# Shaping a minibinder for a pyridoxamine 5'-phosphate oxidase family protein

The target is a pyridoxamine 5'-phosphate oxidase family protein, or possibly one domain of it, from a Candidatus Saccharibacteria bacterium.

Target sequence: MHKNNTDHKLIHAFLKKHPMGVLSTVGVDNVPWGAAVYYLSDEDFNIYFVTRAESLKYKNIEMNPYAALTVSDSETQITVQLSGKVSTMPVQKYMDVFFDKFANIRPDGDYEWAPPIDKVHEGNYMPLQLTPTKMQYADYGSRRIEVQGNYIEQIIPNPK

Starting minibinder, 63 residues: NEEDQIIAVKYMVKWVKHISDDKEWARRRGAFTMKVLNELAKEYDNEIIEELKEELQEILDAL

The site runs roughly from target Val91 to Gly123, so residues numbered above 63 here always belong to the target. A helical stretch presents hydrophobic Met95, Phe98 and Phe99, a loop carries Arg106, Tyr111 and Trp113, and a further helical stretch holds Asp118 and His121. The binder meets this surface with two helices and their connecting loop.

Every structure and binding outcome described here is computed, and none has been measured. Each variant is built on the current lead, the best design so far, and compared with it.

## Helix 1 and the hydrophobic patch

M12L and W15Y, made together in the starting design, are predicted to improve binding. Binder Met12 lies against target Asp118 and His121, whereas Leu12 meets Ile117. Tyr15 keeps the tryptophan's contacts with Phe98, Phe99 and Pro115, trading Ala103 and Trp113 for Ile117. The pair may fit better around this hydrophobic residue, though neither substitution can be credited alone. Both enter the current lead.

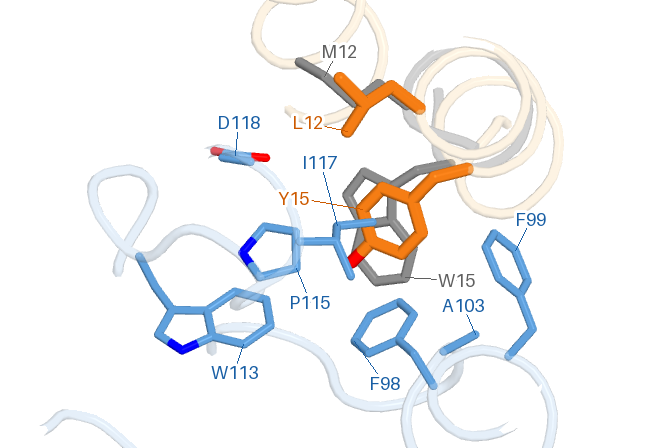
W15Y and M12L, with old side chains gray, new ones orange, and target residues including Phe98, Phe99 and Ile117 blue. In every panel, a dashed line is a polar contact in that particular model; the text follows the consensus of the predictions, so the two can differ.

Y11W with K14A is predicted to impair binding greatly. Binder Tyr11 hydrogen bonds to target Gln92 and Asp96 while resting on Met95 and Phe99. Tryptophan reaches additional hydrophobic residues but makes neither bond, and binder Leu12 and Tyr15 lose some packing. Ala14 still touches Phe99, so the missing tyrosine hydroxyl is a plausible cause.

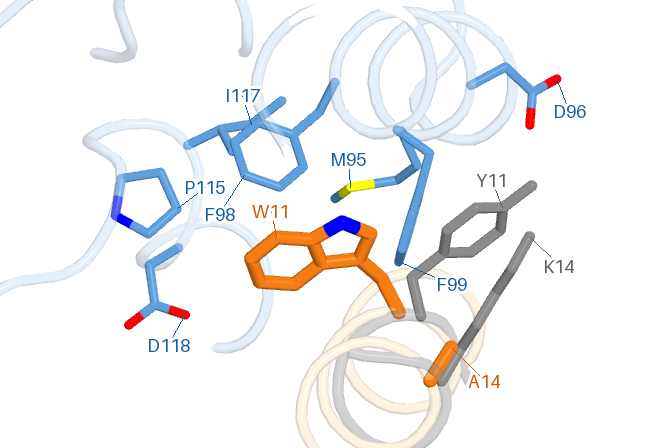
Y11W and K14A beside target Met95, Asp96 and Phe99.

Combining Q5Y, Y11I, Y15I and W25N sharply impairs predicted binding. The variant cannot be placed reliably on the target, so its contacts are unknown. It removes three aromatic side chains from the interface, and the smaller replacements probably cannot cover the same surface.

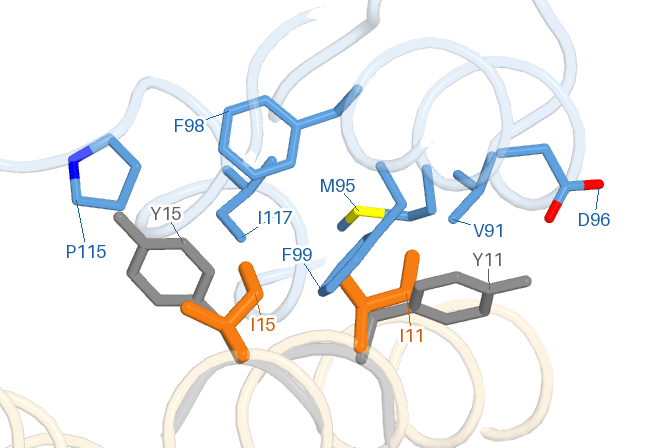
Y15I and Y11I laid onto the lead's pose, near target Met95, Phe98 and Phe99.

Y15N and R28I are also expected to impair binding severely, and no dependable model of the complex emerges. In the lead, binder Tyr15 sits among target Phe98, Phe99, Pro115 and Ile117, while Arg28 leans on Tyr111. A short, polar asparagine seems poorly suited to replace a ring in such nonpolar surroundings.

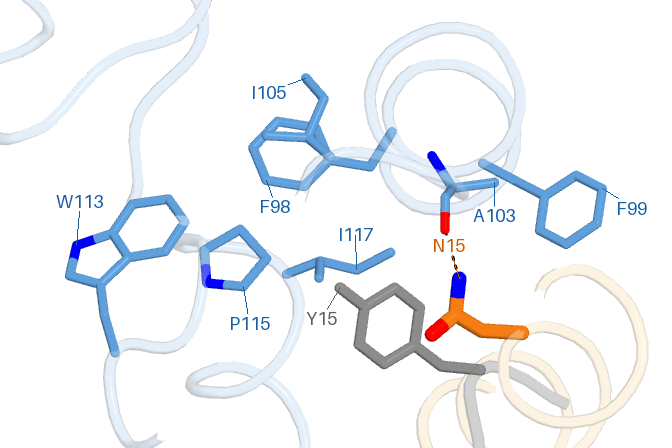
Y15N among target Phe98, Phe99, Pro115 and Ile117.

With D4T and L12I, predicted binding is much impaired. Binder Thr4 keeps the contact with target Val91, and Ile12 touches Asp118 and His121 as well as Ile117. Elsewhere, Gln5 loses its packing against His121, and Arg29 its packing against Pro115. These modest shifts do not readily explain so large a loss.

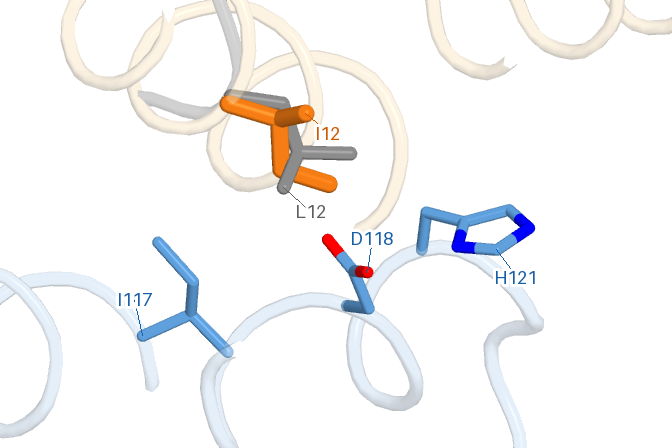
L12I next to target Ile117, Asp118 and His121.

The pair D4L and K14F is predicted to impair binding heavily, leaving the binder's position uncertain. In the lead, binder Asp4 and Lys14 touch target Val91 and Phe99, respectively. Hydrophobic replacements might seem natural for these partners, and the old contacts do not reveal why they fare badly.

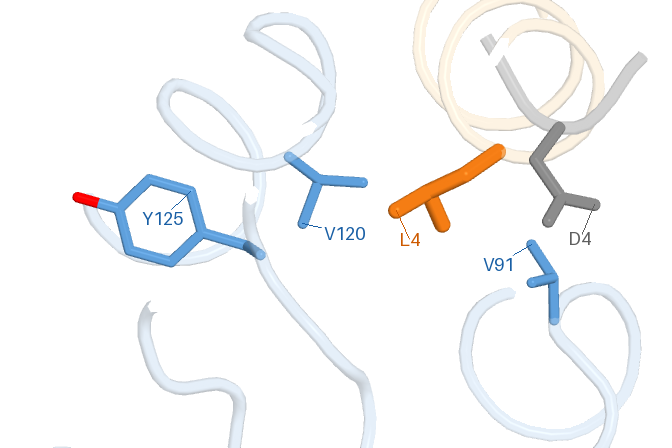
D4L with target Val91, Val120 and Tyr125.

Y11P together with D21Q greatly impairs modelled binding, and no trustworthy pose results. Proline lacks both the ring and the hydroxyl of binder Tyr11, and with no backbone amide hydrogen it may distort helix 1. Gln21 also lacks the charge that lets Asp21 form a salt bridge with target Arg106.

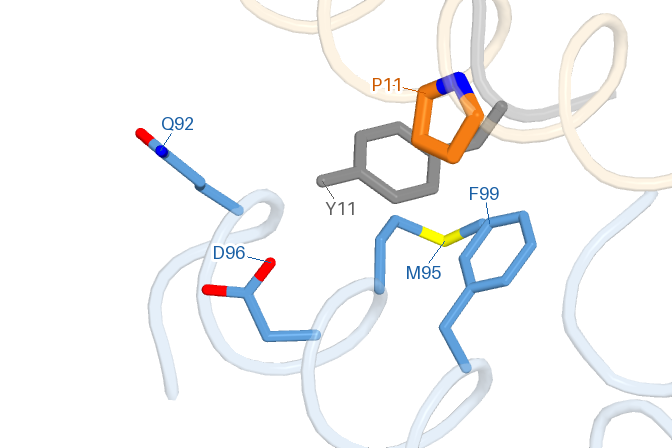
Y11P facing target Gln92, Met95, Asp96 and Phe99.

A variant carrying I7R, Y11L, R28K and V36M is predicted to bind far more weakly. Its placement is unresolved, so only the old contacts offer clues. Binder Leu11 cannot supply tyrosine's hydrogen bonds, and Arg7 puts a charge where isoleucine lies against target Val91 and Gln92. Either could contribute, as could the other two substitutions.

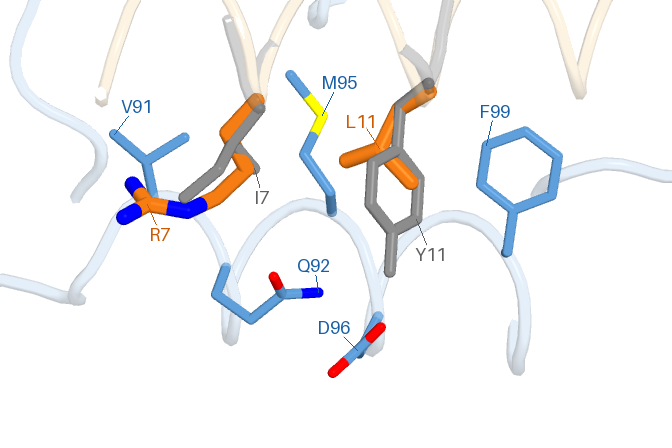
Y11L and I7R laid onto the lead's pose, beside target Val91, Gln92 and Asp96.

## Helix 2 and the target loop

W25Y with E43K is predicted to improve binding. Binder Trp25 rests on target Arg106, Pro107 and Trp113, whereas Tyr25 packs against Arg106 and Tyr111 and hydrogen bonds to the Trp113 backbone. The salt bridge to Arg106 passes from binder Asp21 to Asp22. Position 43 makes no lasting target contact in either form, which suggests that the tyrosine's added polar anchor matters more. Both substitutions join the current lead.

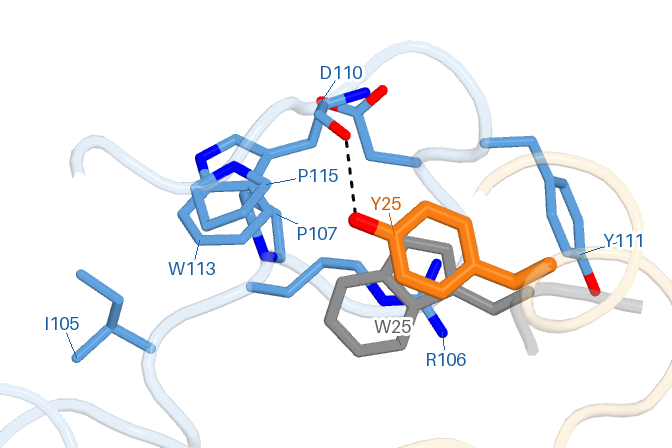
W25Y against target Arg106, Tyr111 and Trp113.

Together, D4E, H18N, R28I and V36F strongly impair predicted binding and yield no reliable complex. In the lead, binder His18 hydrogen bonds to target Asn104 and the Ala103 backbone, and Arg28 forms a salt bridge with Glu112. Isoleucine cannot keep that charge pair, and asparagine may fall short of histidine's partners.

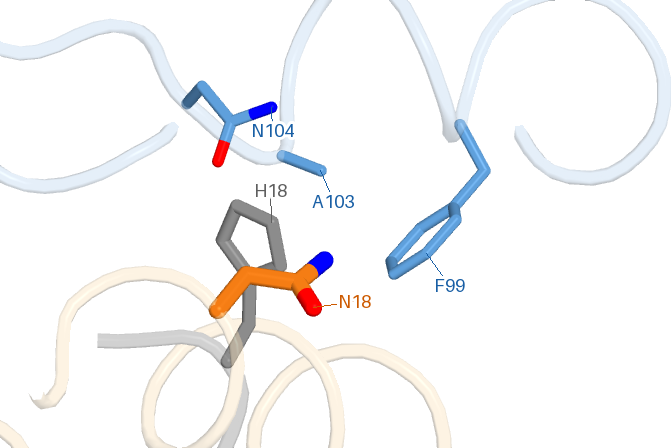
H18N near target Phe99, Ala103 and Asn104.

The combination of V9A, E39K, A41S and Y44F is predicted to improve binding. None of the original residues touches the target consistently. Among the new ones only Lys39 grazes target His121, while binder Leu12 loses a contact with that histidine. The contacts do not explain the gain, which might arise from the binder's fold or overall charge. All four substitutions are carried forward.

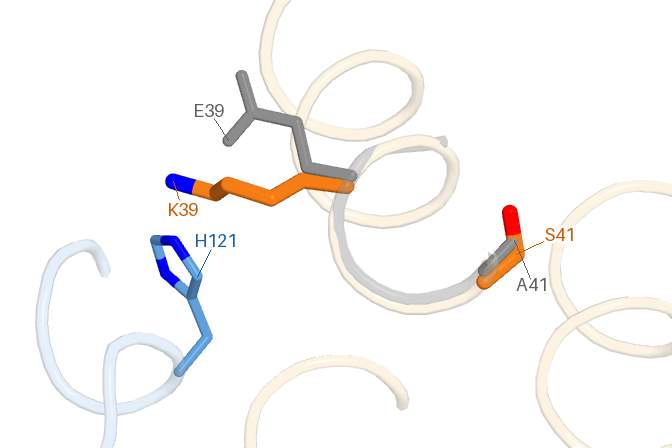
E39K and A41S with target His121.

## Around His121 and across both helices

Q5K and R28K are expected to impair binding by a wide margin. Binder Gln5 hydrogen bonds to the backbone of target His121 and lies along His121, Glu122 and Gly123. Lys5 loses the bond and only brushes this stretch. Because Lys28 preserves arginine's contacts with Tyr111 and Glu112, position 5 is the likelier cause.

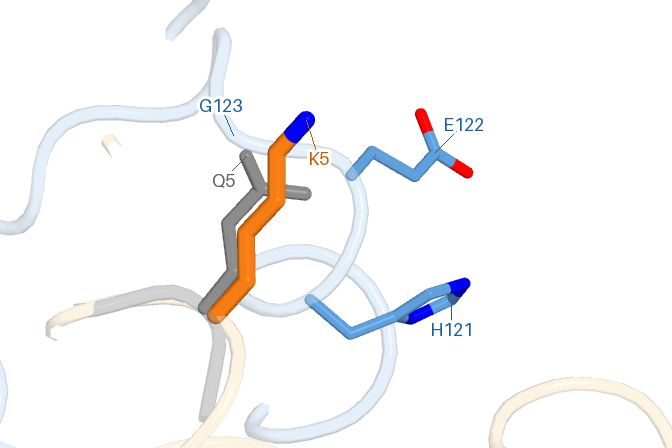
Q5K alongside target His121, Glu122 and Gly123.

When L12G accompanies D22F, predicted binding drops steeply and the pose becomes uncertain. Glycine removes the binder side chain that meets target Ile117 and Asp118, and it tends to destabilize helices. Phenylalanine can reproduce neither the salt bridge from binder Asp22 to Arg106 nor its hydrogen bond to Tyr111. Both losses may matter.

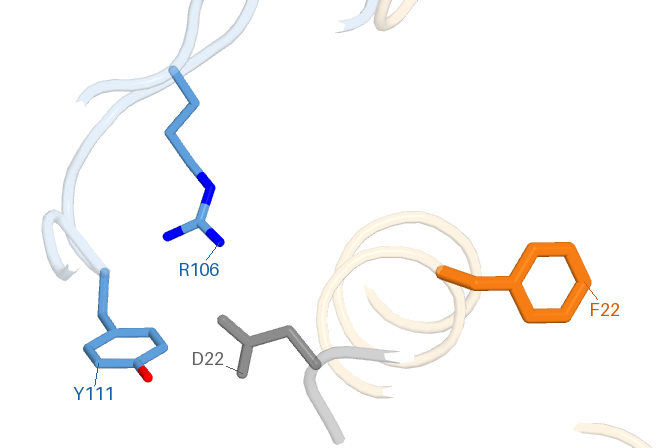
D22F laid onto the lead's pose, by target Arg106 and Tyr111.

L12F with R29T is likewise predicted to impair binding severely, with no convincing arrangement of the two proteins. Phenylalanine may be too bulky for the space binder Leu12 occupies. Threonine is short and neutral, whereas Arg29 stretches across target Pro115 and pairs with Asp118.

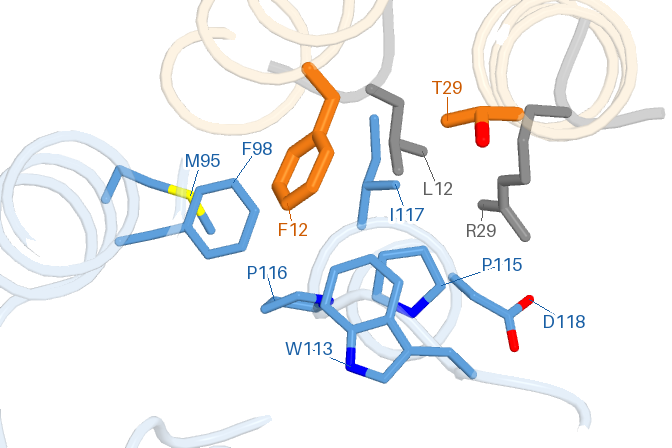
L12F and R29T around target Pro115, Ile117 and Asp118.

The set N1R, D4T, A8G and L40K greatly impairs computed binding, and its contacts cannot be assigned. In the lead, binder Ala8 tucks against target Val120 and His121, while Asn1 and Leu40 have little or no contact. Glycine may cost both packing and helix stability, although D4T also appeared in an earlier unfavorable variant.

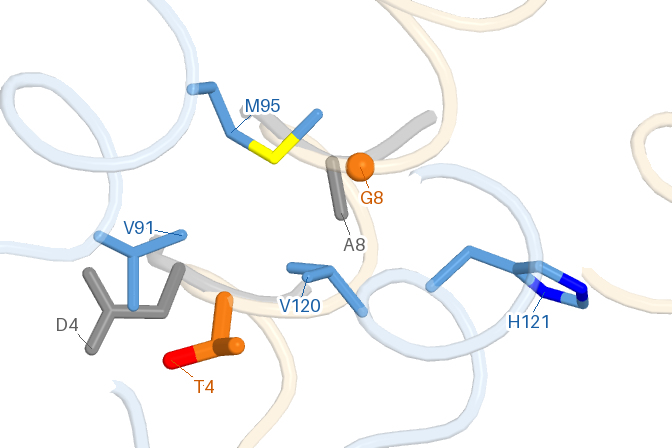
A8G and D4T opposite target Val91, Val120 and His121.

Q5Y plus the reversion Y25W is predicted to impair binding substantially. Binder Tyr5 covers the same residues as glutamine, but its hydrogen bond goes to the backbone of target Glu122 instead of His121. Trp25 resumes its earlier packing and gives up the bond to Trp113. This fits a preference for tyrosine at 25, without separating the two effects.

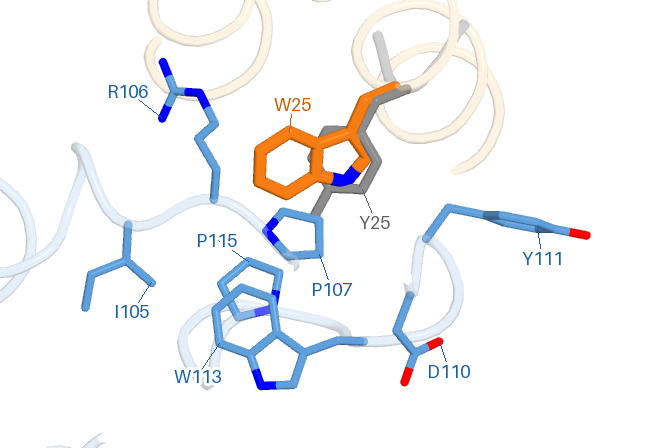
Y25W beside target Arg106, Pro107 and Trp113.

For D4Y with F32W, the prediction is much weaker binding. Both side chains gain contacts: binder Tyr4 adds target Val120, Gly123 and a hydrogen bond to the Tyr125 backbone, and Trp32 adds His121. However, Tyr11 loses its bond to Gln92, and Gln5 and Leu12 lose packing. The added bulk may displace more valuable interactions.

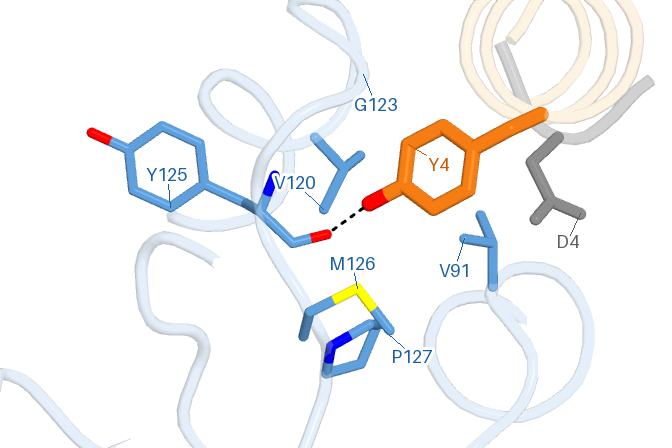
D4Y among target Val91, Val120, Gly123 and Tyr125.

Y11F and F32A are predicted to impair binding greatly. Like tryptophan before it, binder Phe11 gains target Phe98, Pro115 and Ile117 but has no hydrogen bonds to Gln92 or Asp96. Ala32 no longer reaches Asp118, and Gln5 loses its bond to His121. The hydroxyl again looks important, though removing the ring at 32 may share the blame.

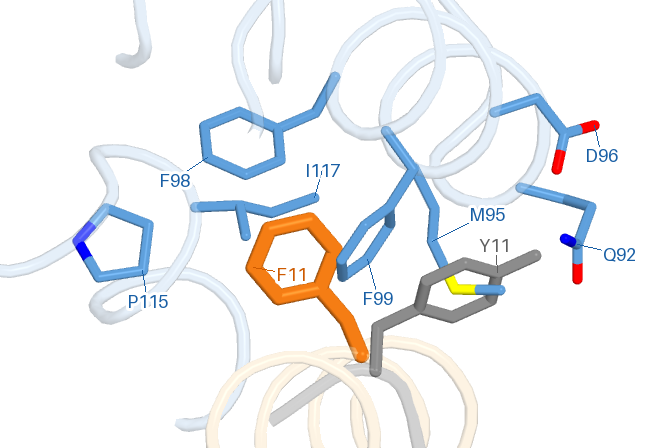
Y11F with target Gln92, Asp96, Phe98 and Phe99.

## The interface as a whole

The best design carries V9A, M12L, W15Y, W25Y, E39K, A41S, E43K and Y44F. It is predicted to bind far better than the starting design, and its interface is modelled with confidence.

Final sequence: NEEDQIIAAKYLVKYVKHISDDKEYARRRGAFTMKVLNKLSKKFDNEIIEELKEELQEILDAL

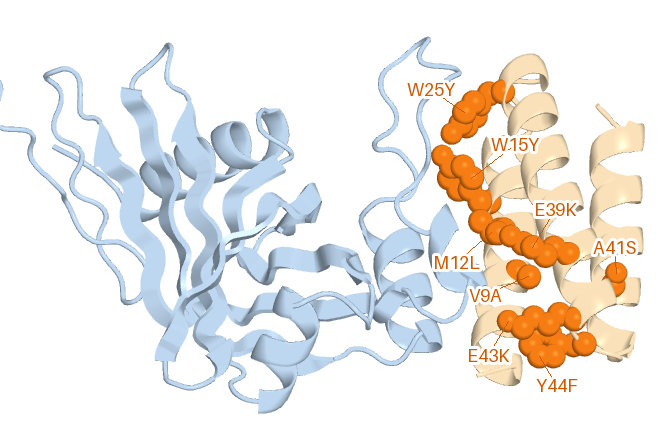
The final complex, with the target pale blue, the binder pale orange, and side chains that differ from the start as orange spheres.

Since every variant changes several residues, preferences at single positions remain inferences. On binder helix 1, the predictions favor tyrosine at 11, combining hydrophobic packing with hydrogen bonds to target Gln92 and Asp96. They favor leucine at 12 against Ile117 and an aromatic ring, preferably tyrosine, at 15 against Phe98 and Phe99. Around this core, binder Gln5 bonds to the His121 backbone, Ile7 and Ala8 supply nonpolar packing, and His18 bonds to Asn104.

Along the binder's loop and helix 2, the predictions favor tyrosine at 25, reaching the target Trp113 backbone, and phenylalanine at 32. They also favor complementary charges, with binder Asp22, Arg28 and Arg29 facing target Arg106, Glu112 and Asp118, respectively.

The predictions argue against replacing Tyr11, Gln5 or Asp4, putting glycine or proline into helix 1, removing those charge pairs, and adding bulk at the expense of existing hydrogen bonds.